Nanobody variants against a MAE-28990/MAE-18760-like HEPN domain

The target was a MAE-28990/MAE-18760-like HEPN domain-containing protein from Enterobacterales.

Target sequence: MDRAQQLIVFQSQTKNVKELDRAWRIAKISLNLALKNDRDTEARIHTKTLSLIYSAWTEALFSKLIHTPYGFELSEIEDIKKIKGMEAKWRRCLKLAKAKVLSAPTFNSVQLSSAEIYIKKLIIDYVKTPSTLRNRIAHGQWVVAFQGDSVTDISSDLTLAIEELNVVALDNLKMGFKGLADIIEAMIESPNNAFVKDYTKVESDLKSNLSRRSGYTLVGHIQSLKEKYAYRLLKPTRLANCICAIQDDG

Starting nanobody, numbered sequentially along the chain: QVQLVESGGGLVQAGGSLRLSCAASGSIEGILLMGWYRQAPGKQRELVAAISRFGNPRYADSVKGRFTISRDNAKNTVYLQMNSLKPGDTAVYYCNLLRPEDDNFILYWGQGTQVTVSS

All structures and binding effects described here were predicted by computation, and none was measured.

The first variant was E29→L/L33→M, both in the binder's CDR1, where E29 had rested against target I124 and L33 against target D157. The pair was predicted to destabilize the complex severely. No reliable bound arrangement emerged, so neither the lost charge nor the longer methionine could be singled out.

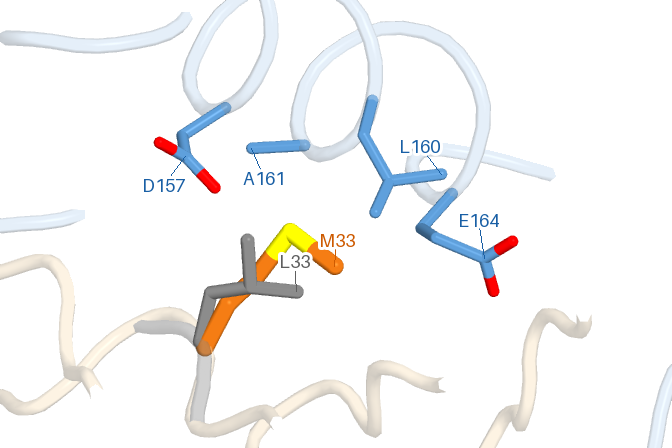
L33→M laid onto the starting pose near target D157, L160, A161 and E164, with the old side chain gray, the new one orange and target residues blue. The close-ups each come from a single predicted structure, whose polar contacts are dashed; the text goes by what most predictions agree on, which may be fewer bonds.

I31→V shortened a CDR1 residue that had no consistent contact with the target. It was predicted to be tolerated, with essentially no change. Valine made no lasting contact either, which probably explained the indifference. The starting design remained the current lead.

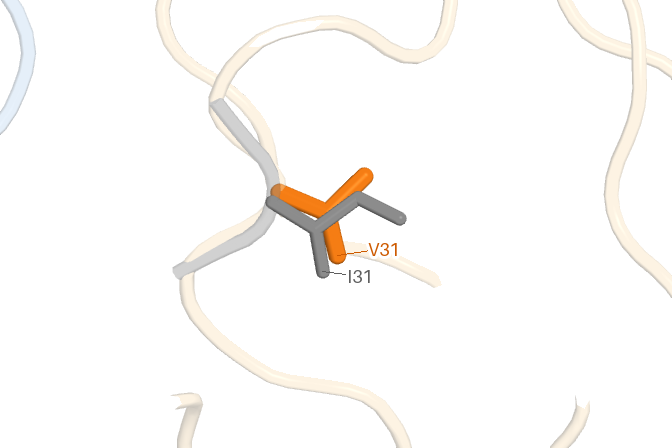
I31→V, with no target residue close enough to be drawn.

G30→A/F54→Y/D103→G touched all three binder loops. The G30 backbone had hydrogen-bonded to target T129, F54 had packed against target L165, A169 and L173, and D103 had grazed target T132. Computed binding went down sharply, and the variant could not be placed with confidence. A tyrosine hydroxyl might have suited that nonpolar patch poorly, but the other mutations could also have been responsible.

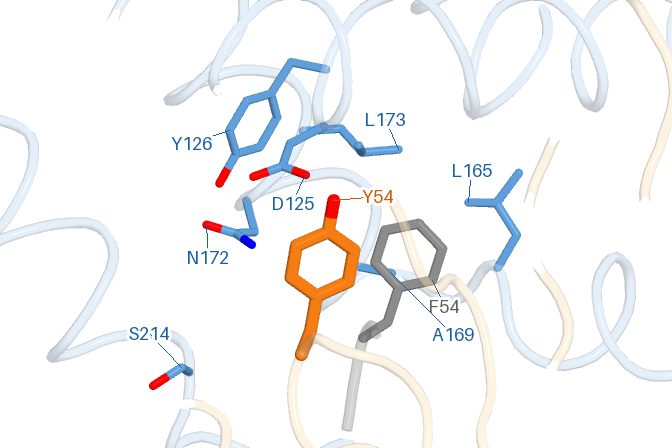
F54→Y among target residues including D125, Y126, L165, A169 and L173.

In E29→N/F105→Y, the binder's E29 had lain against target I124, and F105 in CDR3 against target T129, T132, L133 and L158. The result was a large predicted loss, with no dependable model of the complex. Removing the acid and adding a hydroxyl beside leucines were both plausible causes.

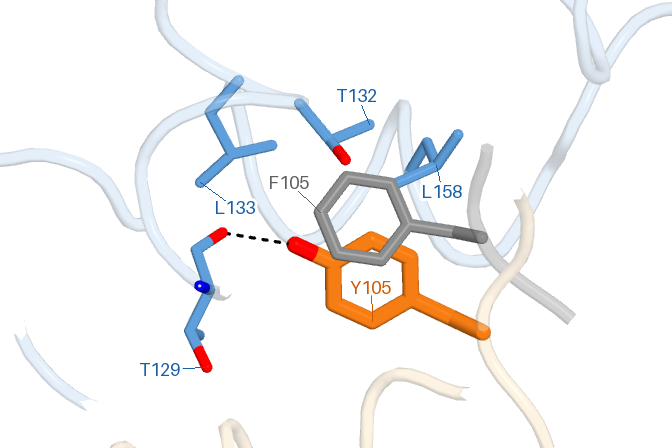
F105→Y beside target T129, T132, L133 and L158.

E29→D/R58→K kept both charges on smaller side chains. Binder E29 had touched target I124, while R58 in CDR2 had packed on target L160 and formed a salt bridge with E163. This variant came out ahead in the prediction and became the current lead. D29 and K58 preserved those contacts. Binder N96 gained a hydrogen bond to target D157, and binder F54 traded target L173 for L133. A small resettling of the interface may have helped, though neither mutation could be credited alone.

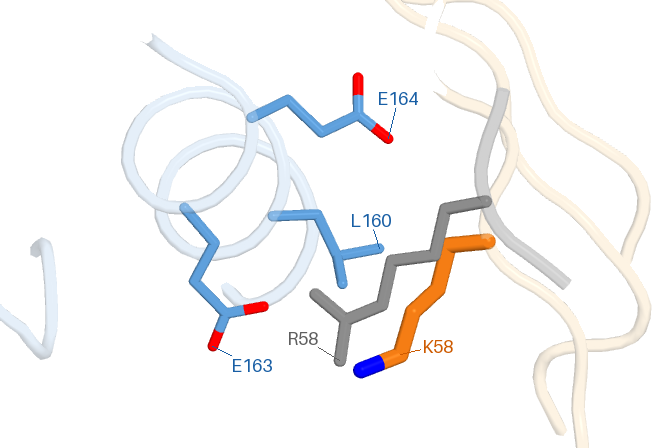
R58→K beside target L160, E163 and E164.

Next came R53→Y/L98→R/D102→G. Binder R53 had lain against target D125 and hydrogen-bonded to its backbone, L98 had packed on target D157 and L158, and D102 had brushed target K128 and T132. Computed binding went down, and the mutations were dropped. Y53 kept the packing but lost the hydrogen bond. R98 formed a salt bridge with target D157 but left L158, and the G102 backbone bonded to target T132. Binder G30, N96 and N104 also lost hydrogen bonds, so the new polar contacts, including some elsewhere, apparently did not repay what they displaced.

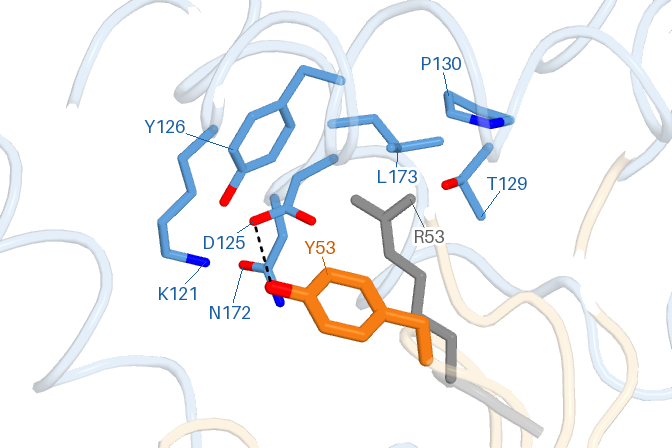
R53→Y near target K121, D125, Y126 and T129.

L32→R/L98→F/L107→E replaced three binder leucines. L32 had sat against target T129 and A161, L98 against D157 and L158, and L107 against D157. The combination was predicted to be highly damaging, and its position on the target was left uncertain. Burying an arginine, crowding the site with a ring or placing an acid beside target D157 could each have contributed.

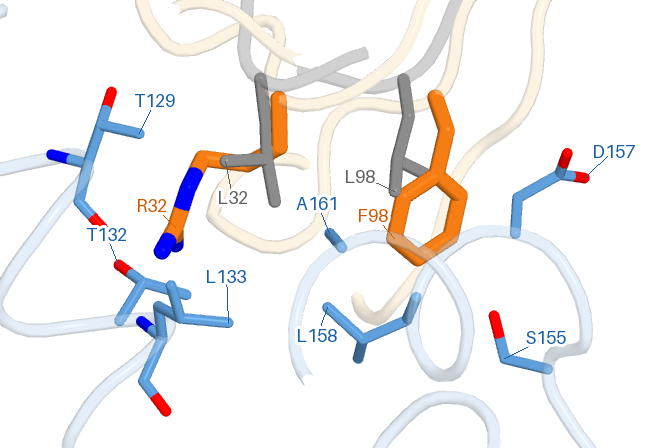
L32→R and L98→F laid onto the current lead's pose, near target T129, L133, D157, L158 and A161.

N56→G removed a CDR2 side chain that had only skimmed target E164. It was predicted to stabilize the complex and was carried forward. The G56 backbone now hydrogen-bonded to target E164, probably because glycine let the loop bend or approach more closely.

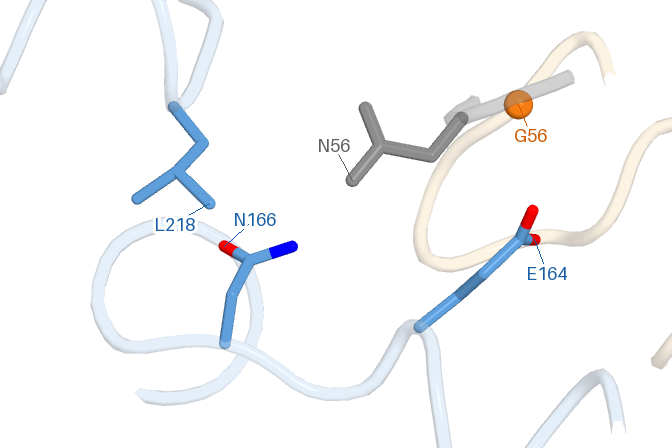
N56→G near target E164, N166 and L218.

D29→H altered the CDR1 residue resting on target I124. It came out behind in the prediction and was not kept. Histidine still touched I124, so the contacts did not explain the loss. Target K128 lay nearby and paired with D29 in some other models, which suggested that the negative charge mattered.

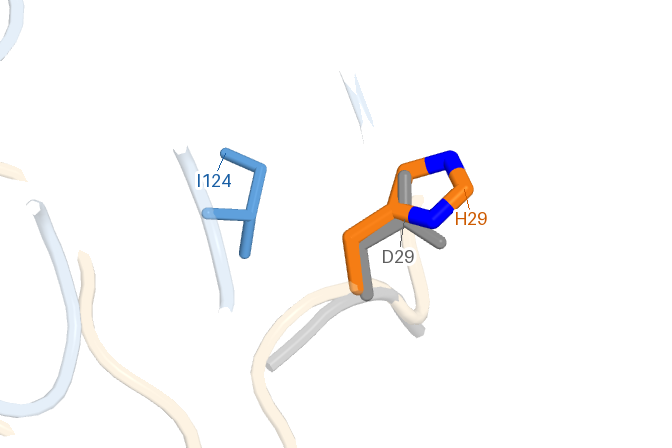
D29→H beside target I124.

F54→I/E101→T/D102→N combined a CDR2 mutation with two in CDR3. Binder F54 had packed against target L133, E164, L165 and A169, with its backbone bonded to N166, while E101 and D102 had been in marginal contact with target K128. Computed binding fell steeply. I54 kept target L133 and L165 and reached L173, but lost the rest. The T101 backbone bonded to target S131, and N102 drifted toward target K84, G85 and M86. Binder G30 and R53 lost hydrogen bonds. Poorer filling of the nonpolar patch and the removal of acids near target K128 were both possible reasons.

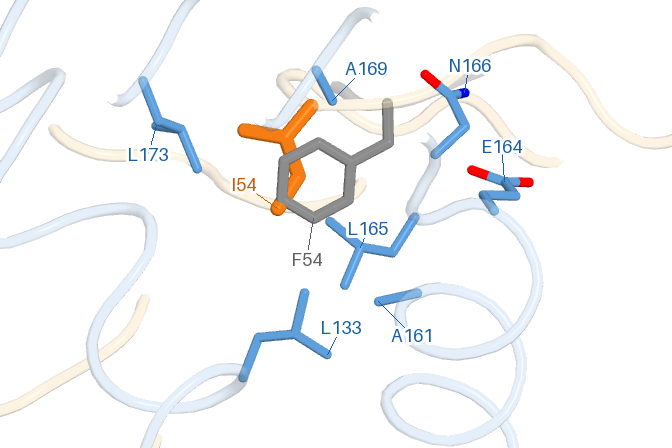
F54→I among target L133, E164, L165, N166, A169 and L173.

In G56→Y/L98→I, the binder's G56 backbone had been bonded to target E164, and L98 had packed on target D157 and L158. A large predicted loss followed, without a trustworthy bound structure. Tyrosine may have undone the close approach that glycine allowed, although isoleucine's different branching could also have fitted badly.

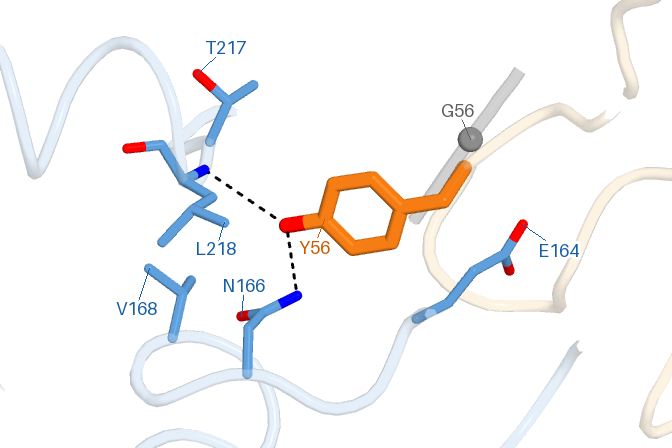
G56→Y near target E164, N166, V168, T217 and L218.

S52→P changed a CDR2 residue that had made only faint contact with target E164. It was predicted to be advantageous and joined the current lead. The proline packed against target L160 and E164. Binder L33 reached target A161, binder A50 reached L160, and binder R53 formed a salt bridge with D125. These additions, perhaps with a stiffer loop, seemed to outweigh the lost hydrogen bonds of binder G30 and R53 and the lost packing of binder Y37.

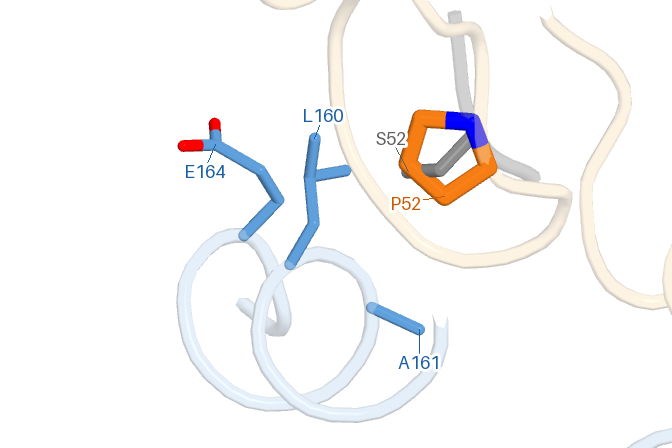
S52→P beside target L160, A161 and E164.

N104→L replaced a CDR3 residue that had hydrogen-bonded to target R136 and, through its backbone, to target T132. It was predicted to destabilize the complex strongly. Leucine lost both bonds and merely brushed target Q147 and G148. Binder F105 shifted toward target R136 and Q147, and binder N96 and P100 lost contacts. The asparagine had probably anchored the loop in a way that a nonpolar side chain of similar size could not.

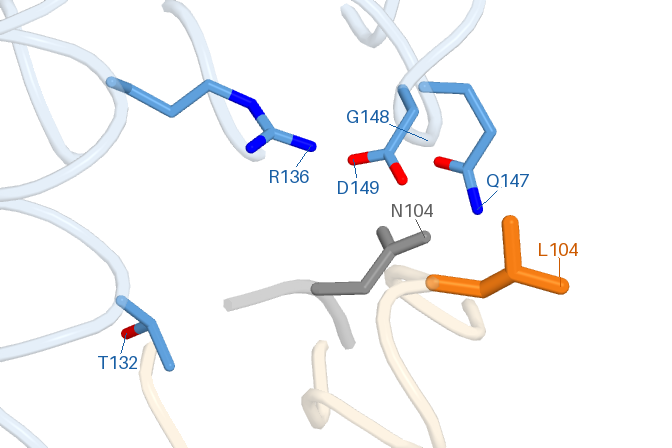
N104→L near target T132, R136, Q147, G148 and D149.

G30→A/P57→L/P100→S again spanned all three loops. Binder G30 had lightly touched target I124, K128 and T129, P57 had grazed target E164, and P100 had packed on target T129 and T132. The variant gave a predicted gain and became the current lead. A30 packed on target K128 and T129, while L57 stayed peripheral. S100 kept the T129 contact and hydrogen-bonded to target T132 and the K128 backbone. Binder D29 and E101 both formed salt bridges with K128, although some packing on target D157 and L160 was lost. A better fit to this polar helix face was the likely reason, but no mutation was isolated. G30→A, also present in an earlier losing variant, was evidently acceptable in this setting.

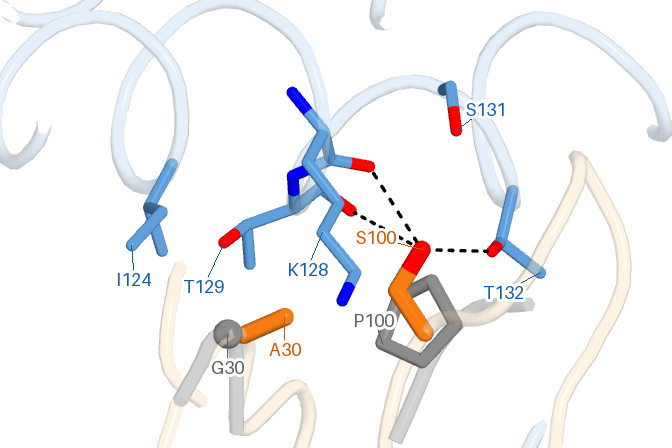
P100→S and G30→A beside target I124, K128, T129, S131 and T132.

This was the best design overall, predicted to bind far better than the start and with a confidently modelled interface. It carried E29→D/G30→A/S52→P/N56→G/P57→L/R58→K/P100→S.

Final sequence: QVQLVESGGGLVQAGGSLRLSCAASGSIDAILLMGWYRQAPGKQRELVAAIPRFGGLKYADSVKGRFTISRDNAKNTVYLQMNSLKPGDTAVYYCNLLRSEDDNFILYWGQGTQVTVSS

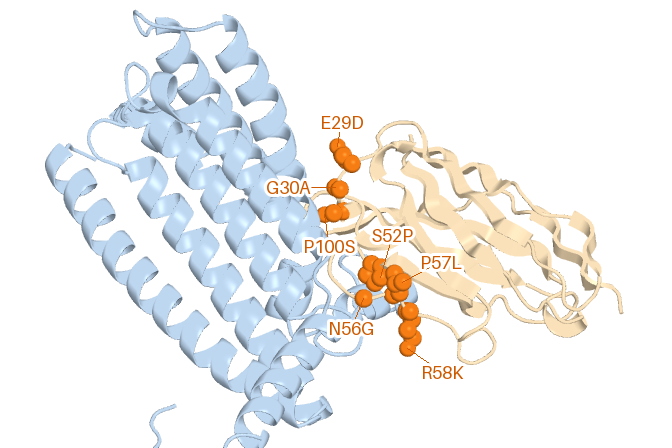
The final complex, with the target pale blue, the binder pale orange and side chains that differ from the start as orange spheres.

Overall, the predictions favored nonpolar packing on the target's helices, bordered by well-placed polar groups. Binder L32, L33, F54, L98 and F105 covered target T129, L133, L158, L160, A161 and L173. Every variant that altered one of them came out behind, though always alongside other mutations. Around target K128 and T132, the favored design had acids at binder positions 29 and 101, alanine at 30 and serine at 100. It also paired binder R53 with target D125, and offered hydrogen bonds from binder Y37 and N96 to target D157.

Single mutations gave the clearest guidance. The predictions favored proline at binder position 52 and glycine at 56, both near target E164, and a hydrogen-bonding asparagine at 104 facing target R136. They argued against histidine at binder position 29 and leucine at 104 and, less certainly, against bulk at 56 or added charges and hydroxyls in the nonpolar core.